An antibody Fv against an RNA recognition motif

An exposed leucine on a helix of the target, an RNA recognition motif (RRM), lay at the centre of the site covered by this series of antibody Fv variants. All structures and binding outcomes here were predicted by computer, not measured.

Target sequence: MVKIFVGGLRPDVSELDLVMYISLYAQVNTIKVVRDKVTKRCKGYAFLEMASQAEAEKAVSMLNGETFSGQVLNIKISEEPAPAPKPYVKASKPYENRRPRS

Starting design: VH: QVQLVQSGAEVKKPGASVKVSCKASGYISRVLVINWVRQATGQGLEWMGWIFIRINLKGYAQKFQGRVTMTRNTSISTAYMELSSLRSEDTAVYYCARAEYLGGTLALAYWGQGTTVTVSS VL: QSVLTQPPSVSAAPGQKVTISCSGSSSNIGDSGVSWYQQLPGTAPKLLIYDNNNRPSGIPDRFSGSKSGTSATLGITGLQTGDEADYYCGTYDPSTDTVEVFGGGTKLTVL

Predicted starting complex, target first:
């Protein structure tokens, strides 16, 4: 599964419309439209999990910069790490006991 | 050409559940989304929700939240709608319909034949 | 209690023209394409018009649609007795995230 960012969404975006549109070009597995908890209006972007890296690249190449519901889509592969936690001193775990397991 | 074939008529008592099936056949693209719409006798059309056949993504109309369950079997291209805690006002014809992206919008382009559900004591 | 309002009935003689209105709001009809559905007696609905004014393949050109502001109109010319049916408008309603909210329906009688 490869995650993509999809920006350029209207506040009234429908999950169904968005998935239907993207699915014309690439296989989508999940969608998360980022919404305000109270108003339920879209904050302008969504995250999708694509079936593979190839499907994610196809979505970007075919759809980034295209118009959806009168707005220009901004699509990119979104495998950024979670935001760093607030700085704090690491726990005192012994360093040598952290050998990689594989 | 797309065809949607639904399961047969059901008679149920109040408090029971009903599960209606909708099998899609014909030329099927990678995108297959089934909507459920019901119609009580002499009444209008009422949208109930939608489900994708190939991925586990679905949405329910607020009125039916908590009573409706939509499921699918991808290998046989079949969607299911289950309505629980049946009441007499749930007596209706239940339709499945395939949404298509036409002209930049969704429309319910293909409809099943309907399944009559009768809830009586 | 639909958010889309249609007249409950209309009638006209064979060969005449009829129009059926559908009134909504800026957030549904104003922003989204309108579909029209024909339901002949005893049958499932059939898509008649999509995205305001387009006909699917197989729908004759005597059926037409238009939209102005928050209202949509279905026009039927050259009425035939076989046009006697219920007609529903539908559109996306983002206030309830309803994929297809329907009007209350209009019964067309051909006299």
């Amino acid at each position: 599964m490869v995650k993509i960012f999809v920006g350029g969404l209207r506040p009234d975006v429908s999950e169904l419309d968005l998935v239907m549109y993207i699915s014309l070009y690439a296989q989508v597995n999940t969608i998360k439209v980022v919404r305000d908890k109270v108003t339920k209006r879209c904050k302008g972007y969504a995250f999708l999990e694509m079936a593979s890296q190839a499907e994610a690249e196809k979505a970007v190449s075919m759809l980034n910069g295209e118009t959806f519901s009168g707005q220009v889509l901004n699509i990119k592969i979104s495998e950024e790490p979670a935001p760093a936690p607030k700085p704090y001193v690491k726990a005192s775990k012994p360093y040598e006991n952290r050998r990689p397991r594989s | 050409q797309v065809q949607l074939v639904q399961s047969g008529a059901e008679v149920k008592k109040p408090g029971a559940s009903v599960k209606v099936s909708c099998k899609a056949s014909g030329y099927i693209s990678r995108v297959l989304v089934i909507n459920w719409v019901r119609q009580a006798t002499g009444q209008g059309l009422e949208w109930m929700g939608w489900i994708f056949i190939r991925i586990n993504l679905k949405g329910y109309a607020q009125k039916f939240q908590g009573r409706v369950t939509m499921t699918r079997n991808t290998s046989i291209s079949t969607a299911y709608m289950e309505l629980s805690s049946l009441r007499s006002e749930d007596t209706a014809v239940y339709y499945c319909a395939r949404a298509e992206y036409l002209g930049g919008t969704l429309a319910l382009a293909y409809w099943g034949q309907g399944t009559t559900v009768t809830v009586s004591s | 209690q639909s958010v889309l309002t249609q007249p409950p009935s209309v009638s006209a003689a064979p060969g005449q023209k009829v129009t059926i209105s559908c009134s909504g709001s800026s957030s549904n009809i104003g922003d989204s394409g309108v579909s029209w559905y024909q339901q002949l007696p005893g049958t499932a609905p059939k898509l008649l018009i999509y995205d305001n004014n387009n006909r699917p393949s197989g729908i004759p050109d005597r059926f037409s649609g238009s939209k102005s502001g928050t209202s949509a109109t279905l026009g039927i010319t050259g009425l035939q007795t076989g046009d006697e049916a219920d007609y529903y408008c539908g559109t996306y309603d983002p206030s309830t995230d309803t994929v297809e909210v329907f009007g209350g329906g209009t019964k067309l009688t051909v006299l």

Binder residues are marked HC (heavy chain) or LC (light chain) and are numbered sequentially along each chain, not by an antibody scheme. At the start, the HC loops covered target Leu16, Val19 and Met20, with CDR-L3 alongside. Each round was compared with the parent, the best design up to that point.

Round 1 made the edit LC Y92Q in CDR-L3, where the tyrosine rested on target Ser14. It was predicted to be neutral, and the parent was kept. The binder shifted and the glutamine hydrogen-bonded to target Asp17, perhaps an even trade for the lost packing.

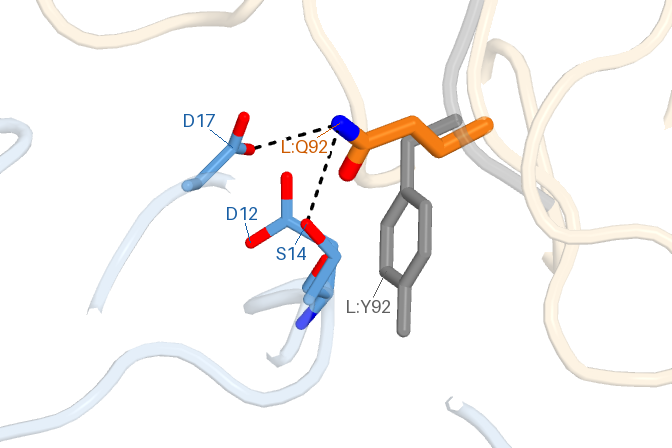
LC Y92Q, with the old side chain in gray overlaid on the new pose, the new one in orange, and target Asp12, Ser14 and Asp17 in blue. Only one of the repeated predictions is pictured each time, with dashes for its possible hydrogen bonds; a bond that most other predictions lack is treated as absent in the text.

Round 2 tried LC V99A, shortening a CDR-L3 valine that touched target Leu16. Computed binding went down, and the edit was dropped. The variant could not be placed reliably on the target; alanine may have been too small to help cover the leucine.

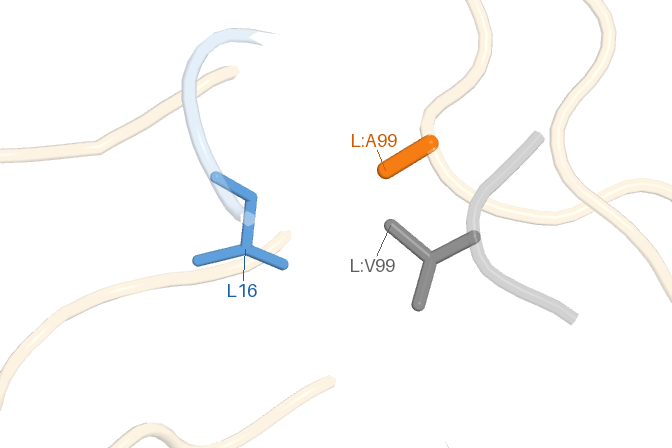
LC V99A beside target Leu16.

Round 3 combined HC F52V and HC L57V in CDR-H2. The phenylalanine lay across target Leu16, Val19 and Met20, and the leucine met Val19. The pair was inferior by the score and was set aside. No dependable pose emerged. Valines probably reached less of this hydrophobic patch, though neither edit could be blamed alone.

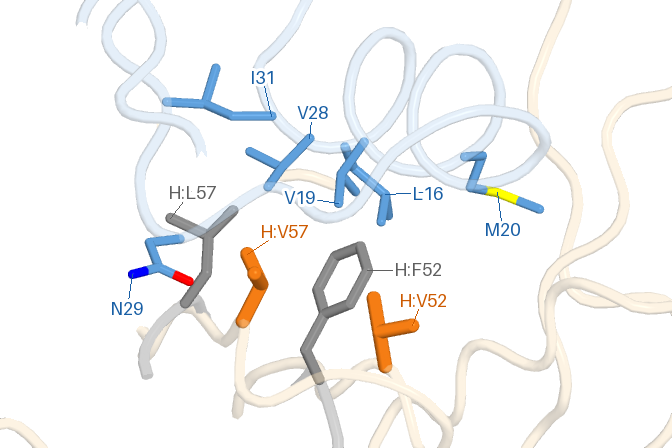
HC F52V and HC L57V near target Leu16, Val19 and Met20.

Round 4 introduced HC L57K at the leucine that contacted target Val19. The result was a predicted loss, so the parent stood. The binding geometry was again uncertain, but a charged group would plausibly be costly to bury against valine.

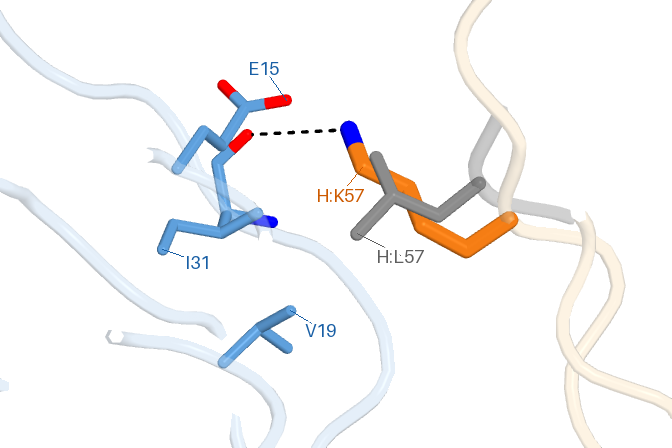
HC L57K with target Glu15, Val19 and Ile31.

Round 5 paired HC L57M with HC L106I. The first leucine touched target Val19, while the second, in CDR-H3, lay against target Leu16, Asp17 and Met20. Computed binding went up, and both edits entered the parent. In a shifted pose, HC Met57 kept target Val19 and also reached Val28, Asn29 and Tyr88. HC Ile106 held the same neighbours as before and added a backbone hydrogen bond to target Asp17. A long, flexible, uncharged side chain may have suited HC position 57, but the two contributions were not separated.

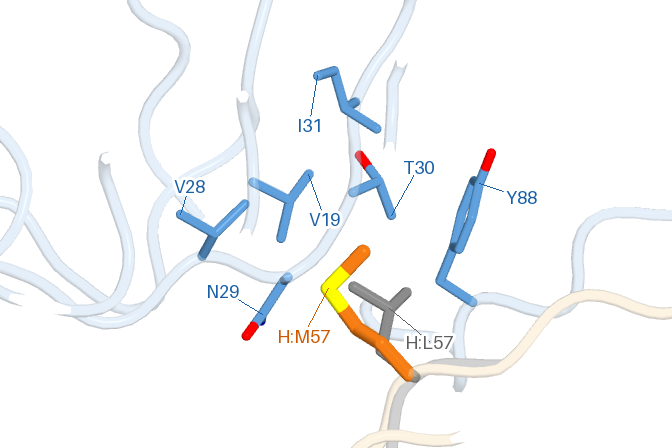
HC L57M, with the old binder overlaid on the new pose, among target Val19, Val28, Asn29 and Tyr88.

Round 6 made HC Y101R in CDR-H3. In the parent, the tyrosine contacted target Asp17 and Phe68 and hydrogen-bonded to Ser69. The edit was predicted to be beneficial and was carried forward. The arginine formed a salt bridge with target Asp17 and lay along Met20 and Tyr21. Its charged tip and aliphatic stem likely matched this spot, where an acid bordered a hydrophobic surface.

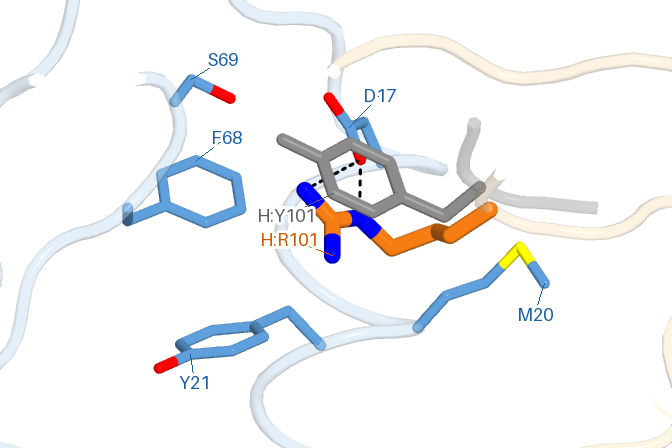
HC Y101R with target Asp17, Met20, Tyr21, Phe68 and Ser69.

Round 7 reversed a charge in CDR-L1 with LC D31R. The aspartate sat against target Asp12, with a backbone hydrogen bond to Arg10 and a salt bridge to Arg41. The variant was superior by the score and became the parent. The arginine itself found no stable partner, but the pose moved. HC Arg30 met target Ala26, and HC Ile55 took over target Val28 and Asn29 from HC Met57. Removing an acid from beside target Asp12 may have helped, although the local contacts did not clearly explain the gain.

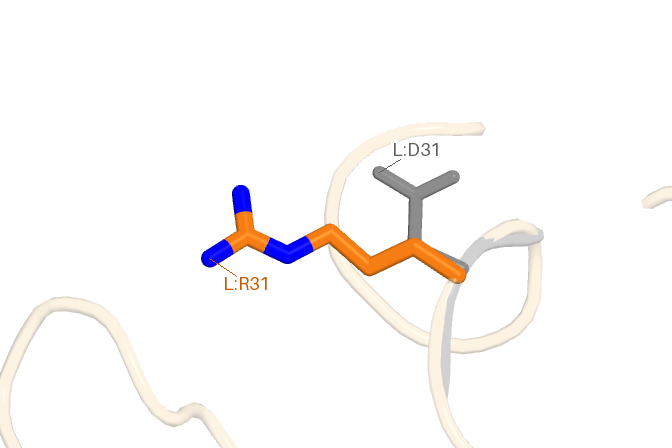
LC D31R, with the old binder overlaid on the new pose and no target residue near enough to draw.

Round 8 tested HC V31Y in CDR-H1, where the valine nestled among target Met20, Ser23 and Leu24. It was predicted to be deleterious and was not kept. The tyrosine retained target Met20 and Leu24 but not Ser23, and HC Arg30 left target Ala26 as the binder shifted. The ring was probably too bulky to sit so close to the helix.

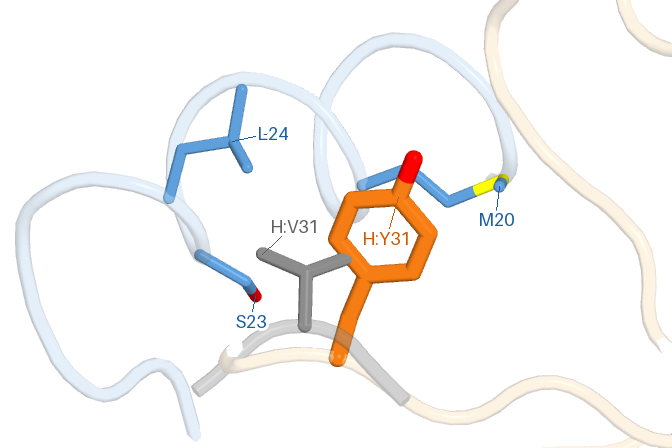
HC V31Y against target Met20, Ser23 and Leu24.

Round 9 joined HC R54F to HC R101Y. HC Arg54, in CDR-H2, only grazed target Gln27, whereas HC Arg101 paired with target Asp17 and touched Met20 and Tyr21. Computed binding went down sharply, and the parent was retained. The phenylalanine made no lasting contact, and the tyrosine kept target Met20 and Tyr21 without the salt bridge. That missing bridge was a likely cause, though this round alone could not establish it.

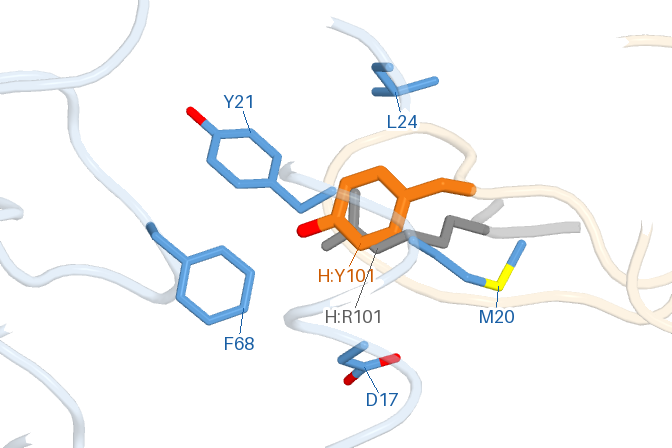
HC R101Y near target Asp17, Met20 and Tyr21.

Round 10 combined HC F52N and HC R101F, replacing the ring over target Leu16, Val19 and Met20 and the partner of target Asp17. The predicted loss was large, and both edits were discarded. No trustworthy pose was obtained. Reduced hydrophobic cover, the removal of the charge pair, or both could have been responsible.

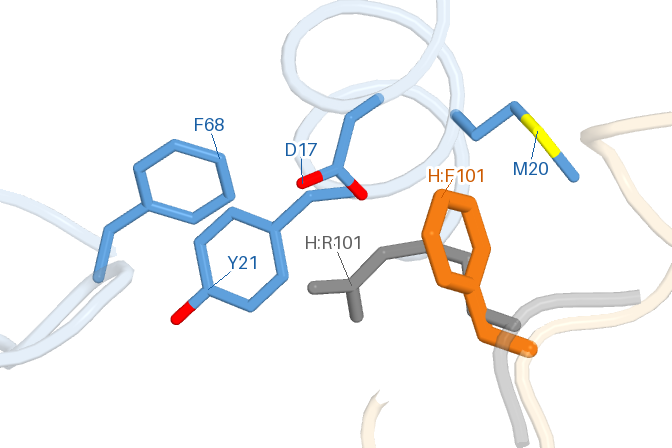
HC R101F, overlaid on the parent's pose, with target Asp17, Met20, Tyr21 and Phe68.

Round 11 made LC P94A at a CDR-L3 proline that lightly brushed target Asp12, Ser14 and Lys90. The variant was far inferior by the score and was dropped. The alanine settled on target Asp12 and the pose changed, parting HC Ile55 from target Val28 and Asn29, and HC Asn56 from target Pro87. Proline restricts the backbone, so it may have mattered more for loop shape than for direct contact.

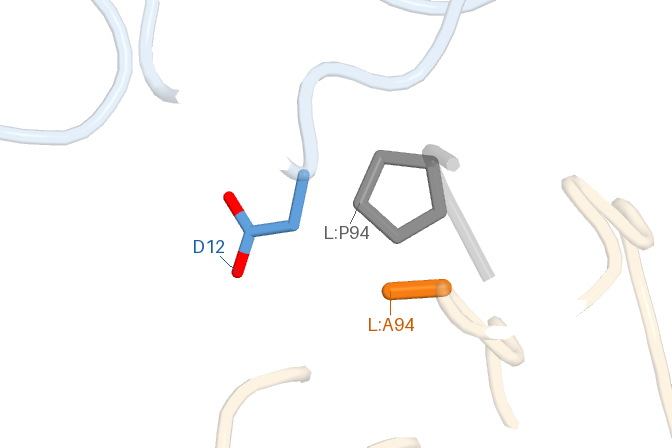
LC P94A beside target Asp12, with the old binder overlaid on the new pose.

Round 12 tried HC R101Y alone, at the arginine that bridged to target Asp17 and lay on Met20 and Tyr21. It was predicted to be strongly deleterious, and the arginine stayed. The tyrosine touched the same residues but could not form a salt bridge, which pointed to charge as the important feature. This edit was thus enough for a large predicted loss without HC R54F.

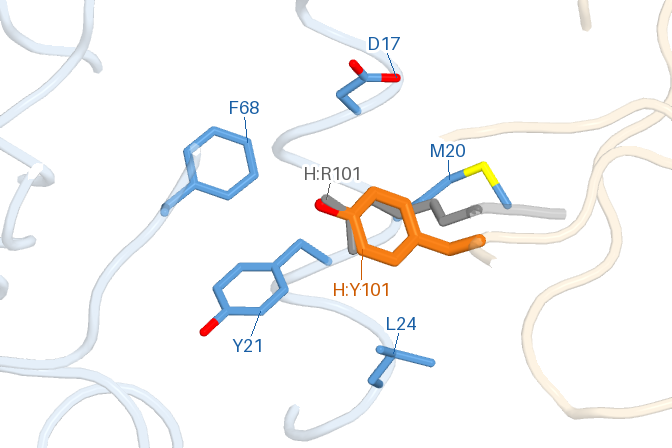
HC R101Y with target Asp17, Met20, Tyr21, Leu24 and Phe68.

Round 13 replaced the same partner of target Asp17 through HC R101M. Computed binding went down steeply, leaving the parent unchanged. The methionine contacted target Asp17, Met20, Tyr21 and also Leu24, while the pose shifted and HC Phe52 lost target Met20. A flexible chain with broader packing apparently could not stand in for the positive charge.

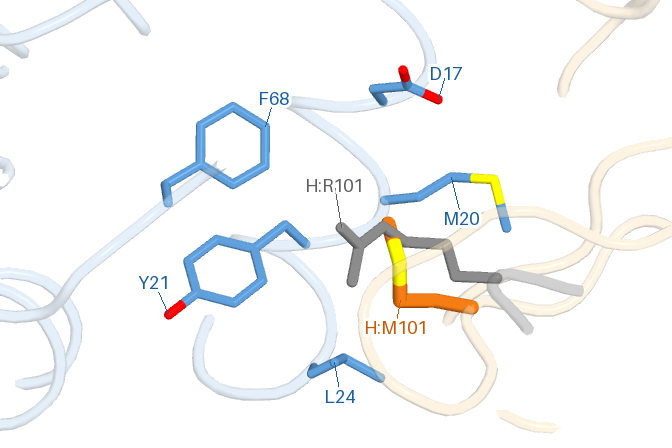
HC R101M among target Asp17, Met20, Tyr21 and Leu24.

Round 14 introduced LC T96D in CDR-L3, where the threonine touched target Ser92. The variant was level with the parent by the score and was not adopted. The aspartate kept target Ser92, hydrogen-bonded to the backbone of Lys93 and formed a salt bridge with Arg98. Such bonds near the target's C-terminal end may have only repaid the cost of displacing water and ordering the chain.

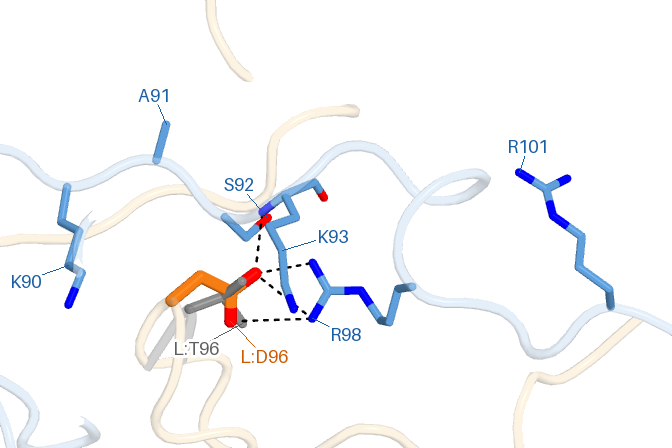
LC T96D near target Ser92, Lys93 and Arg98.

Round 15 tested LC D97I. This CDR-L3 aspartate hydrogen-bonded to target Ser14 and the Leu16 backbone and paired with Lys90, but it also sat near the like charge of Glu15. The edit was predicted to be neutral, and the parent stood. The isoleucine lay against all of these residues and made a backbone hydrogen bond to target Ser92. New packing and relief from repulsion plausibly offset the lost polar bonds.

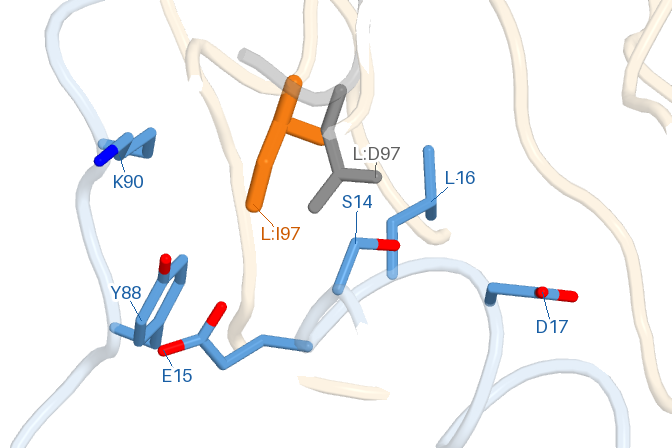
LC D97I with target Ser14, Glu15, Leu16 and Lys90.

Round 16 made HC W50V in CDR-H2, where the tryptophan spanned target Leu16 and Tyr88. A large predicted loss followed, and the edit was rejected. The valine had no persistent contact, and in the altered pose HC Tyr60 lost both its packing with target Val89 and its backbone bond to Lys90. The broad ring probably helped the binder hold the helix and this strand together.

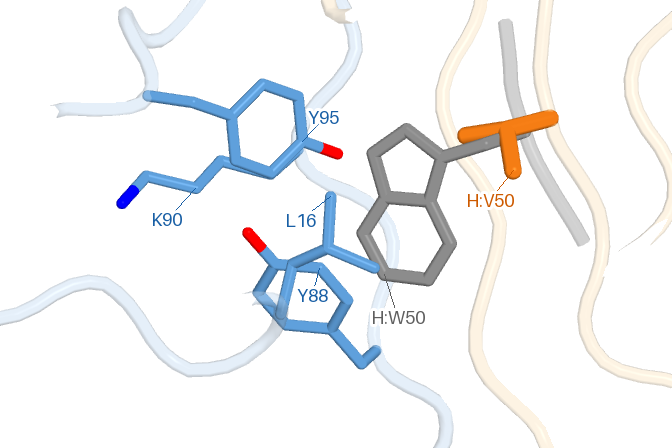
HC W50V near target Leu16, Tyr88 and Lys90.

Round 17 tried HC K58V. This CDR-H2 lysine touched target Val89 and made backbone-to-backbone hydrogen bonds with Tyr88 and Lys90. Computed binding was about the same, so the parent was kept. The valine preserved all these contacts, presumably because main-chain pairing depended little on the side chain.

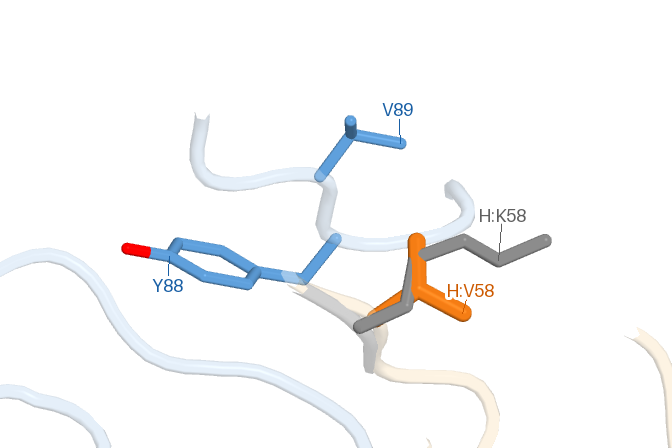
HC K58V alongside target Tyr88 and Val89.

Round 18 introduced HC V31N at the valine among target Met20, Ser23 and Leu24. The variant was inferior by the score and was set aside. The asparagine touched target Met20 and Ser23 and hydrogen-bonded to the Met20 backbone, but it lost Leu24. Together with the tyrosine result, this suggested a preference for a side chain both compact and nonpolar.

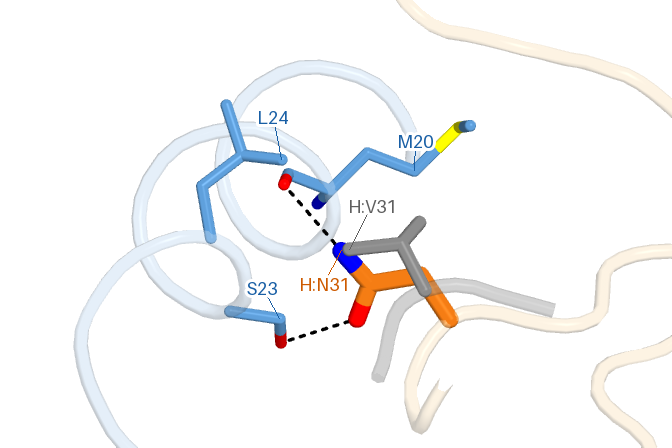
HC V31N with target Met20, Ser23 and Leu24.

The best design overall came from round 7 and carried HC L57M, HC L106I, HC Y101R and LC D31R. It was far superior to the start by the score, and its interface was predicted with confidence.

Final design: VH: QVQLVQSGAEVKKPGASVKVSCKASGYISRVLVINWVRQATGQGLEWMGWIFIRINMKGYAQKFQGRVTMTRNTSISTAYMELSSLRSEDTAVYYCARAERLGGTIALAYWGQGTTVTVSS VL: QSVLTQPPSVSAAPGQKVTISCSGSSSNIGRSGVSWYQQLPGTAPKLLIYDNNNRPSGIPDRFSGSKSGTSATLGITGLQTGDEADYYCGTYDPSTDTVEVFGGGTKLTVL

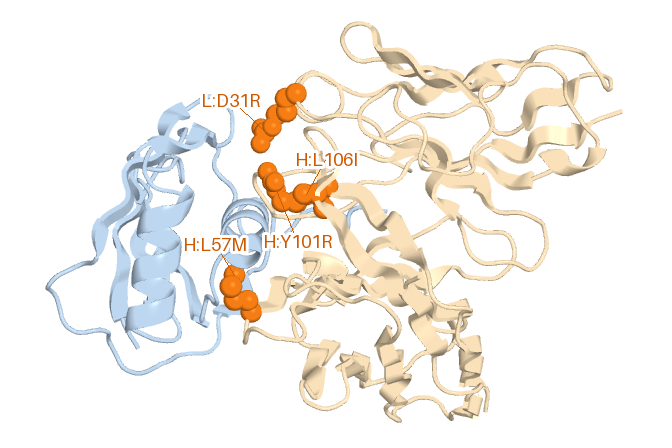
The whole final complex, with the target in pale blue, the binder in pale orange and the side chains that differ from the start as orange spheres.

The predictions favored hydrophobic cover over target Leu16, Val19 and Met20, supplied by large aromatics at HC 50 and 52 and a compact nonpolar residue at HC 31. HC Met57 and HC Ile106 were favored as a pair. At HC 101 the preference was for arginine, whose salt bridge to target Asp17 was not replaced by packing alone. HC Asn56, Lys58 and Tyr60 held target Tyr88 to Lys90 through their backbones, with valine tolerated at HC 58. Proline at LC 94 and arginine rather than aspartate at LC 31 were also favored, probably for indirect reasons, while LC 92, 96 and 97 each accepted the alternative tried. By these predictions, the things to avoid were shrinking the side chains around target Leu16, putting lysine at HC 57, making HC 31 bulky or polar, and removing the positive charge from HC 101.